The starting design was a 71-residue minibinder set against amicyanin, a small copper protein that transfers electrons. It met the target with two helices and a following loop. Nothing was tested at the bench, so all structures and changes in binding here are computed predictions.

Target sequence: MSISDFKFNPATLTVPVGTTVTWTNKDGEPHIIAAKDGSFHSPGMDTNATYSFTFTTAGSYDYICSIHPFMTGTVVVTK

Starting binder sequence: SSSSSSEDERYRRLMSRRSLRREARAFRRFINNGGKDPGISVENVPEYVLESLSESQRRRYEYLLERARRS

This is the structural model for those sequences.
């Protein structure tokens, strides 16, 4: 996954349980990935920083950038 | 109650004017594209971004917001 132009790309990602998802910030602005349910939260991500999270439980996980809260994404984790 | 929460607030408080303008421009682009980007939520838009909208852009935003709240 990538972060660019104040968007998470893709906006919705579907992966099986056990998948490690990696975000790379390709934007010229810092971003922070924050799950709405609190299950994952990145540190500050400057340009070219990466953050990874491994999804071990099936479900739908909505998240935002906590710096720019109109930026939204979803990871759908399938069994 | 975590250090990541403090860090979030620090990043928000220290945004430069350039960063604020770039953020607002990105949201205006979303509005100008008809509000069709699934990666943009109209329900958490900062006031300074809304203040940057033209009259017609503000009307589009309000329409999209009302639609989002109905569904």
């Amino acid at each position: 996954m990538s972060i660019s132009d104040f968007k998470f790309n893709p906006a919705t990602l579907t992966v099986p349980v056990g998948t490690t998802v990696t975000w790379t910030n390709k934007d010229g602005e810092p971003h922070i990935i924050a799950a709405k349910d609190g299950s994952f939260h990145s540190p500050g991500m400057d340009t070219n920083a990466t953050y990874s999270f491994t999804f071990t439980t099936a479900g739908s996980y909505d998240y935002i950038c906590s710096i720019h809260p109109f930026m939204t994404g979803t990871v759908v984790v399938t069994k | 109650s975590s250090s990541s929460s403090s860090e979030d607030e620090r990043y928000r408080r220290l945004m430069s004017r350039r960063s604020l303008r770039r953020e607002a421009r990105a949201f205006r682009r979303f509005i100008n594209n008809g509000g069709k980007d699934p990666g943009i939520s109209v329900e958490n838009v900062p006031e300074y971004v809304l203040e940057s909208l033209s009259e017609s852009q503000r009307r589009r935003y309000e329409y999209l917001l009302e639609r989002a709240r109905r569904s």

The binder's first helix lay across target residues P30, I32, H41, P43, G44, S66 and I67, with binder D8 supplying hydrogen bonds and binder Y11 a broad aromatic surface. The second helix faced the target's F6, H68 and F70, while its S19 and R22 engaged target E29. The loop beyond ran past target K7, A11 and P69 and paired, backbone to backbone, with target F70 and T72. Each trial made replacements in the working design, meaning the best binder so far, and was compared with it.

Trial 1 was S19→N + A26→M + V45→I. In the second helix, S19 had hydrogen-bonded to target E29 and A26 had rested on target F6, while loop residue V45 only grazed target F70. Predicted affinity decreased sharply. The variant could not be placed reliably on the target, so there were no new contacts to interpret. Methionine may have crowded a space suited to alanine, but no replacement could be singled out.

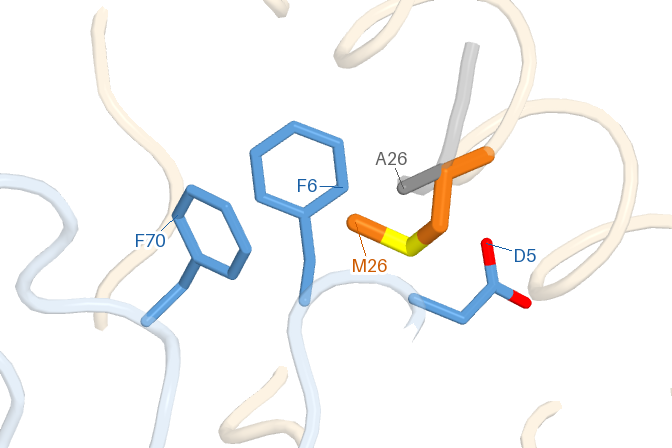
A26→M near target D5, F6 and F70, with the old side chain in gray, the new one in orange and target residues in blue. The close-ups each come from a single predicted structure, whose polar contacts are dashed; the description keeps to bonds found in a majority of the models.

Trial 2 combined D8→S + G39→M + S41→V. D8 had touched target I32 and hydrogen-bonded to target H41 and S66; G39 and S41 had made the backbone bonds to target T72 and F70, respectively. There was a large decrease in predicted affinity, and no dependable bound arrangement emerged. Disturbing the polar contacts of the first helix and the loop together may have been too much.

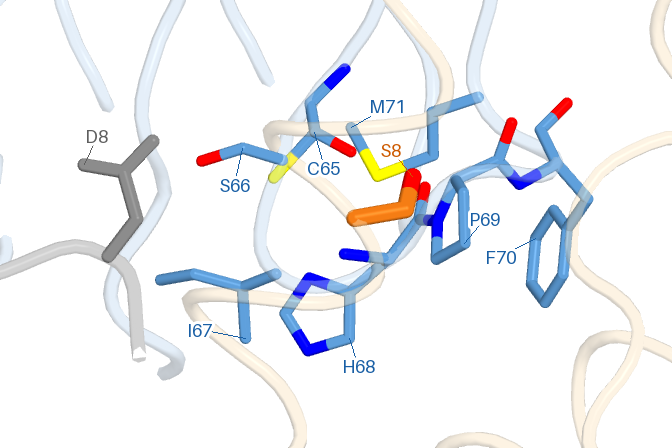
D8→S near target S66, I67 and H68, with the variant overlaid on the earlier design's pose.

Trial 3 altered the second helix with R22→W + E23→Q + F27→Y. R22 had lain against target F6 and formed a salt bridge with target E29. E23 had touched target F6, H68 and F70, and F27 had also met that last ring. Predicted affinity decreased greatly, and the binder's placement was uncertain. Tryptophan cannot form arginine's salt bridge, which offered one possible explanation.

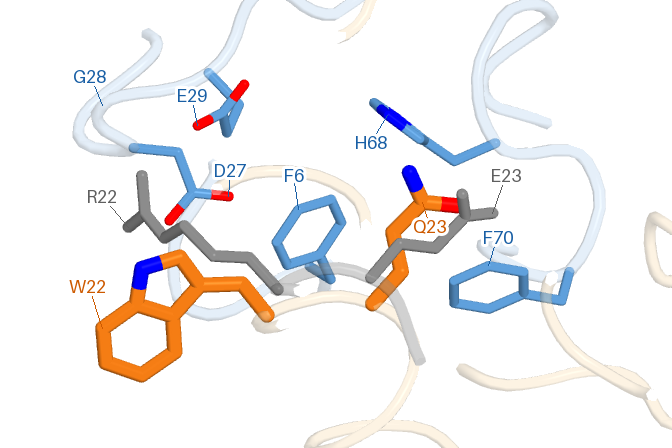
R22→W and E23→Q beside target F6, E29, H68 and F70.

Trial 4, E51→S, changed a third-helix residue that had no lasting contact with the target. Predicted affinity stayed about the same, and the starting design remained the working design. Serine made no lasting contact either, consistent with a position outside the interface.

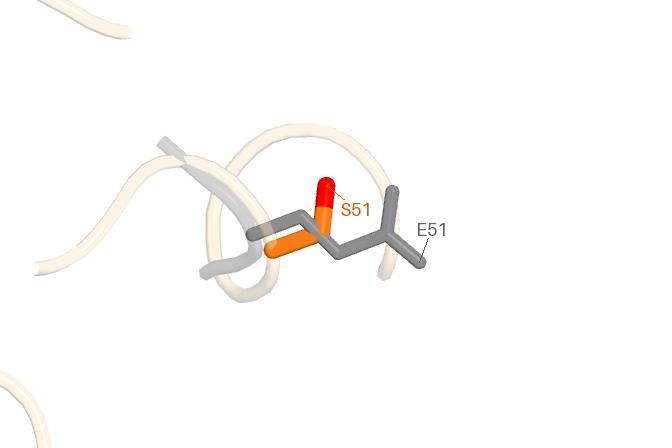
E51→S, with no target residue near enough to be drawn.

Trial 5 made the loop replacement I40→M, where isoleucine had leaned on target F70. Predicted affinity decreased, so the variant was dropped. Methionine reached target F6 and K7 as well as F70, but binder N44 lost its contact with target P69. That loss, or the cost of ordering a flexible side chain, may have outweighed the wider reach in this sequence.

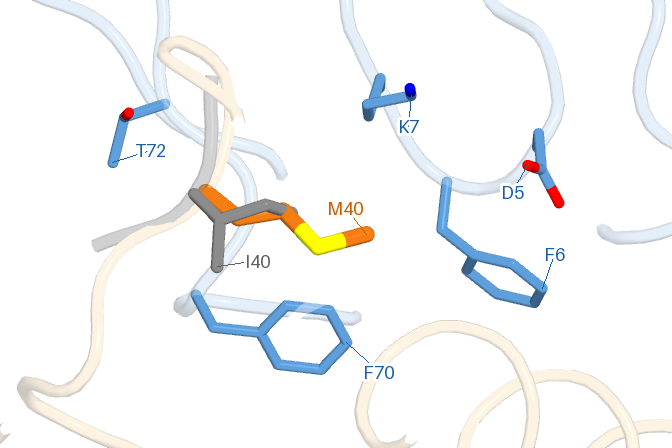
I40→M among target F6, K7 and F70.

Trial 6 paired S4→Q + R12→L in the first helix. S4 had touched target H41, and R12 had lain on target I67 while hydrogen-bonding to the backbone of target S66. Predicted affinity increased, and this became the working design. Glutamine kept the contact with target H41 and added a hydrogen bond to its backbone. Leucine stayed on target I67 without arginine's hydrogen bond, and binder D8 lost its packing against target S66. Either glutamine's longer reach or leucine's nonpolar match to isoleucine could have supplied the gain.

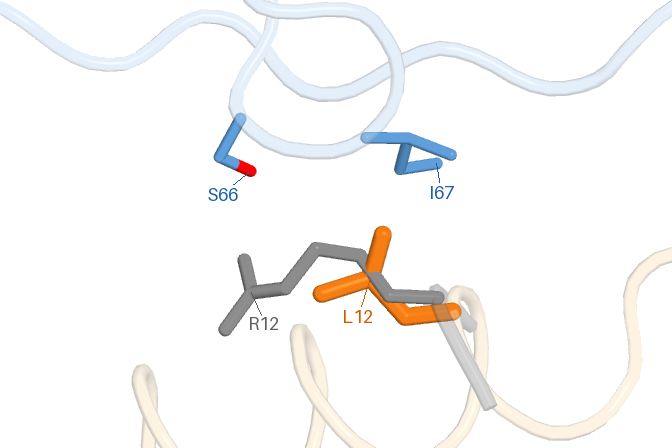
R12→L next to target S66 and I67.

Trial 7 was L14→R + E23→A + I40→M. L14, in the first helix, had no persistent target partner; E23 had touched target F6, H68 and F70; and I40 had touched target F70. The result was an increase in predicted affinity, and all three were carried forward. R14 stayed off the target, A23 touched only target F6, and M40 spanned target F6, K7 and F70. Binder R29 lost its salt bridge to target D5, and binder N44 left target P69.

Since I40→M alone had been unfavorable, its companions or the trial 6 replacements apparently mattered. Removing a charged glutamate from beside aromatic rings may have eased the cost of stripping away water, or made room for methionine.

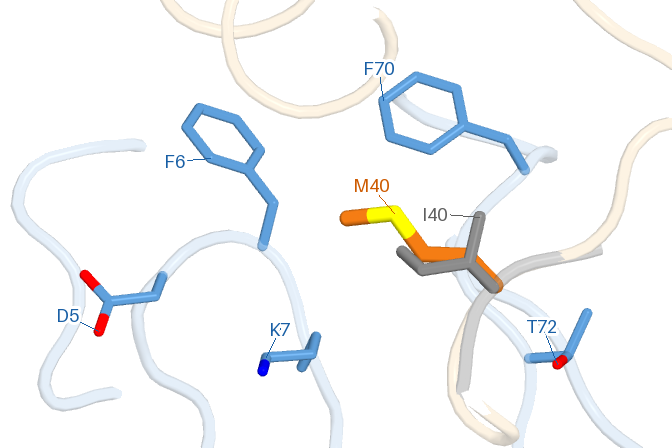
I40→M beside target F6, K7, F70 and T72.

Trial 8 introduced E7→F + L12→F + M40→V. E7, in the first helix, had touched target P43 and hydrogen-bonded to the backbone of target G44. L12 had rested on target I67, and M40 on target F6, K7 and F70. Predicted affinity decreased. F7 found no stable partner, F12 only brushed target I67, and V40 reached just target F70, although binder N44 regained target P69. Contact had thinned at every replaced position, so any of them could have contributed.

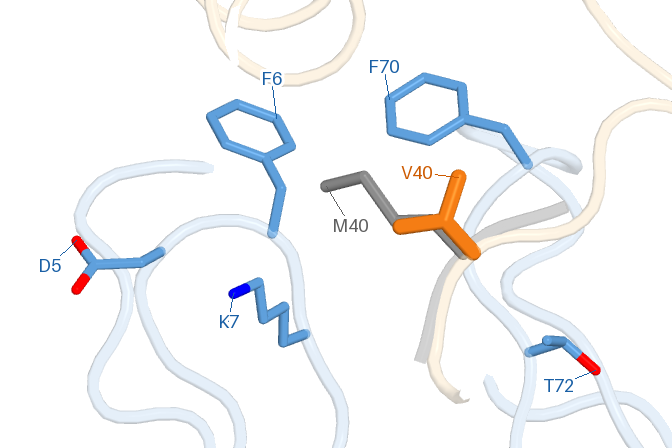
M40→V near target F6, K7 and F70.

Trial 9 brought together Q4→K + F27→L + P38→A, whose old side chains had met target H41, F70 and A11, respectively. A steep decrease in predicted affinity followed. K4 lost steady contact, L27 stayed on target F70, and A38 scarcely reached target A11. New contacts from binder N44 and P46 to target P69 and F70 evidently did not compensate. Losing proline may also have loosened the loop, since its ring restricts the backbone.

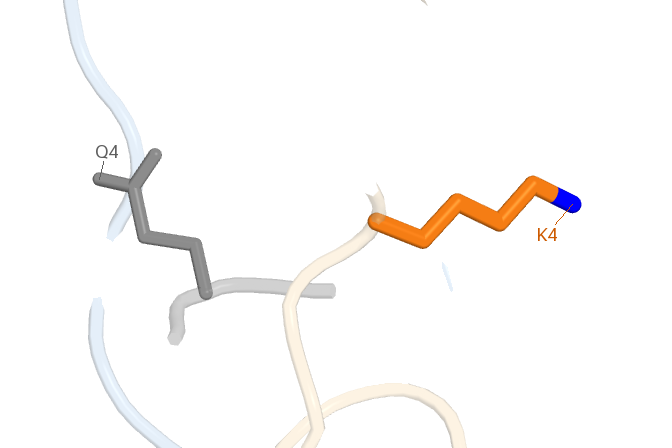
Q4→K, with the old binder overlaid on the new pose and no target residue close enough to be drawn.

Trial 10 tested E7→P alone, at the glutamate that met target P43 and the backbone of target G44. Predicted affinity decreased. Proline held neither contact, just as phenylalanine had held neither in trial 8, which suggested that glutamate's interactions were useful. Proline also lacks a backbone amide hydrogen and may have disturbed the helix.

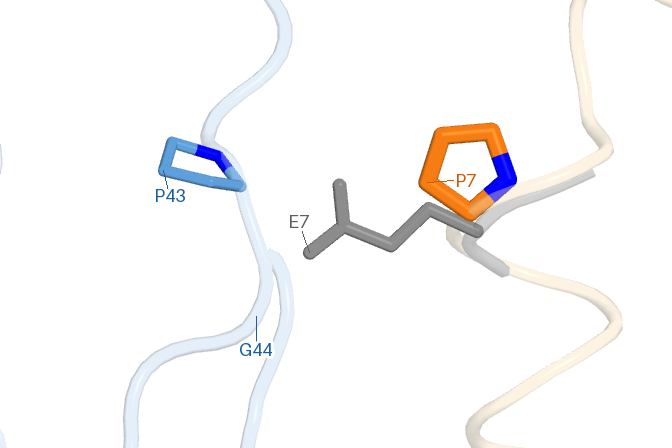
E7→P beside target P43 and G44.

Trial 11 was G39→N, at a loop glycine whose only contact had been its backbone bond to target T72. Predicted affinity was essentially unchanged, and the replacement was not kept. Asparagine preserved that bond, touched target K7 and A11, and hydrogen-bonded to the backbone of target F8, while binder R29 regained its salt bridge to target D5. The price of removing water from a polar amide may have cancelled these additions.

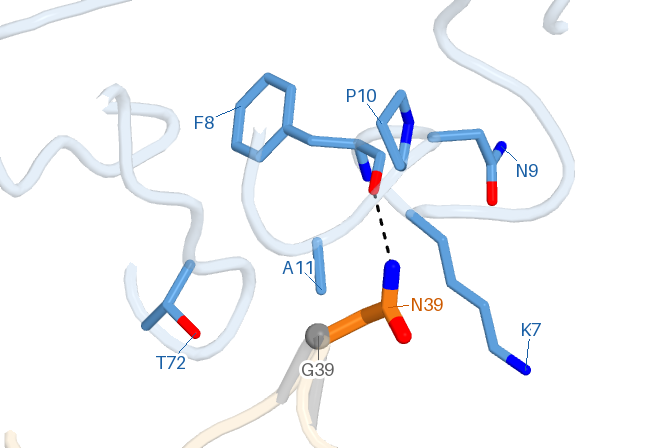
G39→N among target K7, F8, A11 and T72.

Trial 12 made G39→A at the same glycine, bonded through its backbone to target T72. Predicted affinity increased, and alanine entered the working design. The backbone bond survived, and the new methyl group settled against target K7. Alanine probably added packing and limited the loop's flexibility without asparagine's cost of burying a polar group.

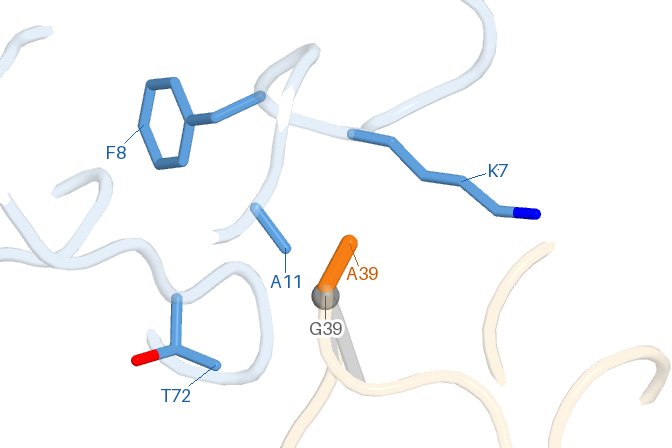
G39→A among target K7, F8, A11 and T72.

Trial 13 combined A23→Y + N44→L + V45→Y. A23 had sat on target F6, while N44 and V45 had only skimmed target P69 and F70. Predicted affinity decreased substantially. The binder shifted, with Y23 on target P69 and F70, L44 still marginal and Y45 out of steady contact. Binder S16 and S19 gained hydrogen bonds to target E29 and H68, but binder R22 lost its salt bridge and binder A26 moved from target F6 to F70. The added bulk may have pushed the second helix out of its seat.

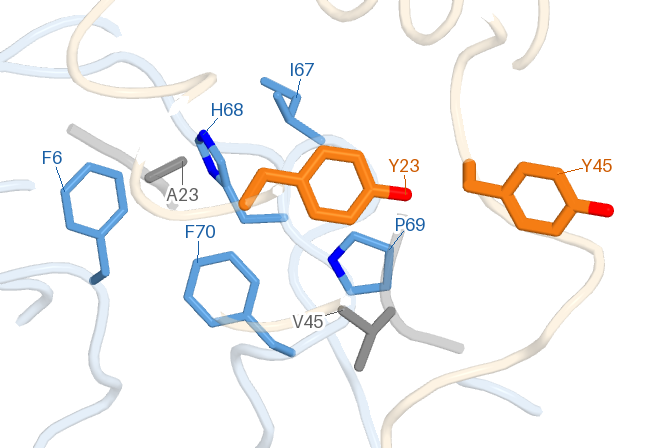
A23→Y and V45→Y near target F6, H68, P69 and F70.

Trial 14, M40→E, replaced the side chain spanning target F6, K7 and F70. Predicted affinity decreased sharply. Glutamate touched only target K7, without forming a salt bridge, and a new hydrogen bond from binder Y48 to the backbone of target I67 did not make up the difference. This single replacement suggested that the target's aromatic patch favored a nonpolar partner despite the nearby lysine.

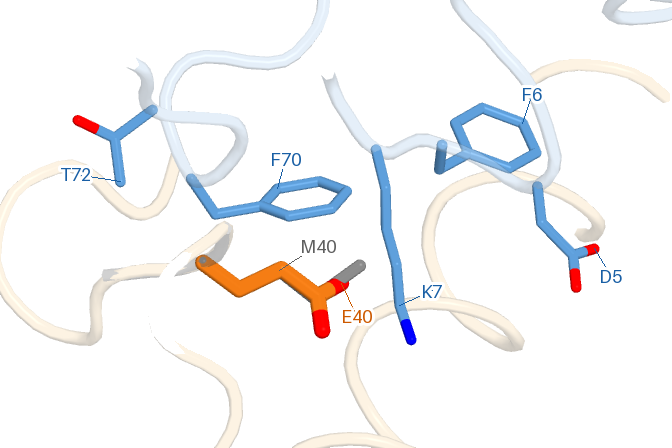
M40→E beside target F6, K7 and F70.

Trial 15 was A23→M + P38→Q + M40→F. A23 had touched target F6, P38 had touched target A11, and M40 had covered target F6, K7 and F70. The decrease in predicted affinity was large. M23 extended to target H68 and F70, and F40 kept methionine's partners, while Q38 only grazed target A11 and T72. The contacts alone did not explain so large a change; crowding around the aromatic patch and loss of proline's stiffness were both plausible.

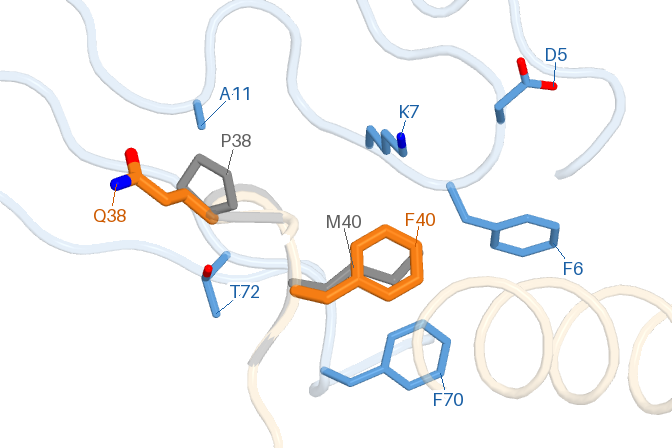
M40→F and P38→Q near target F6, K7, A11, F70 and T72.

Trial 16 made Q4→S + Y11→R in the first helix. Q4 had touched and hydrogen-bonded to target H41. Y11 had covered target P30, I32, G44 and I67, and in the working design it also hydrogen-bonded to target D46. Predicted affinity decreased greatly. S4 had no lasting contact, R11 merely brushed target I32, and binder E7 lost target P43 and G44. Arginine was probably a poor substitute for a ring on this mostly nonpolar surface, although the reversion at position 4 may have contributed.

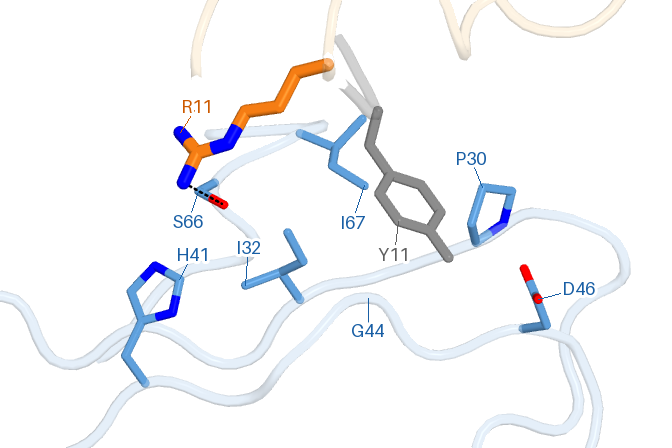
Y11→R among target P30, I32, G44, D46 and I67.

Trial 17 paired Y11→H + V49→I. Y11 had the same broad footing and bond to target D46, while V49, in the third helix, had hardly reached target F70. Predicted affinity showed a large decrease. H11 retained only target P30 and I67, although I49 now rested against target F70. The smaller ring's lost packing and hydrogen bond seemed the likelier cause, but neither replacement was tested alone.

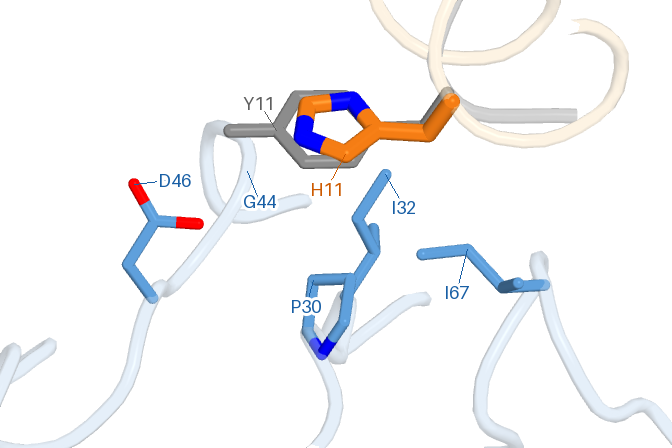
Y11→H among target P30, I32, G44, D46 and I67.

Trial 18 was I31→V + A39→G. I31, in the second helix, had no regular target contact, whereas A39 had touched target K7 and bonded to the backbone of target T72. Predicted affinity decreased. V31 remained off the interface, and glycine kept the backbone bond but lost target K7, while binder S41 lost its packing against target T72. This agreed with trial 12 on the value of the methyl group, though an effect of valine on the binder's fold could not be excluded.

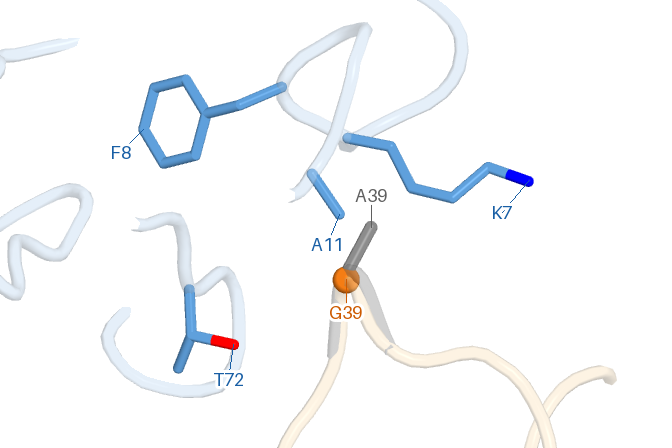
A39→G near target K7, F8, A11 and T72.

The best design overall was the one from trial 12, carrying S4→Q + R12→L + L14→R + E23→A + G39→A + I40→M. Its predicted affinity had increased greatly over that of the start, and its interface was modelled with confidence.

Final binder sequence: SSSQSSEDERYLRRMSRRSLRRAARAFRRFINNGGKDPAMSVENVPEYVLESLSESQRRRYEYLLERARRS

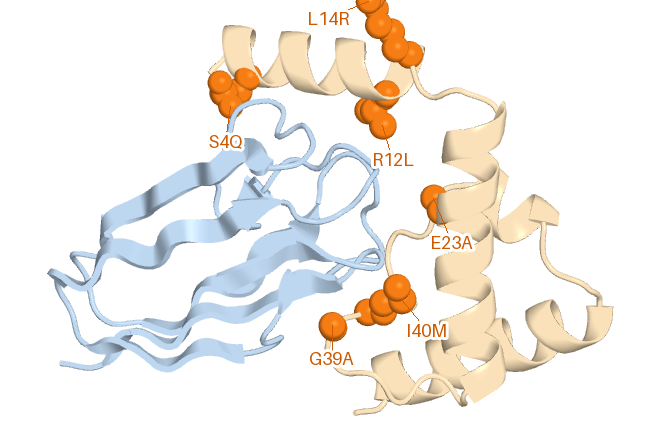
The whole final complex, with the target in pale blue, the binder in pale orange and side chains that differ from the start as orange spheres.

In the binder's first helix, the predictions favored tyrosine at 11, covering target P30, I32 and I67 and bonding to target D46. Around it they favored hydrogen-bonding side chains at 4, 7 and 8, directed at target H41, G44 and S66, with nonpolar L12 and M15 on target I67. In the second helix, the favored design kept S19 and R22 facing target E29, small residues at 23 and 26 against target F6, and phenylalanine at 27 on target F70. In the loop, it combined D37 opposite target K7 with proline at 38, alanine at 39 and intact backbone bonds to target F70 and T72. Methionine at 40 suited the target's F6 and F70, though its gain appeared only alongside other replacements, including alanine at 23.

The predictions disfavored a negative charge at binder position 40 and proline at 7. Less certainly, because the evidence came from combined replacements, they also disfavored bulk at 23 and the loss of Y11 or P38. Overall, they preferred a close nonpolar fit bordered by well-placed polar bonds, and extra contacts alone did not ensure higher predicted affinity.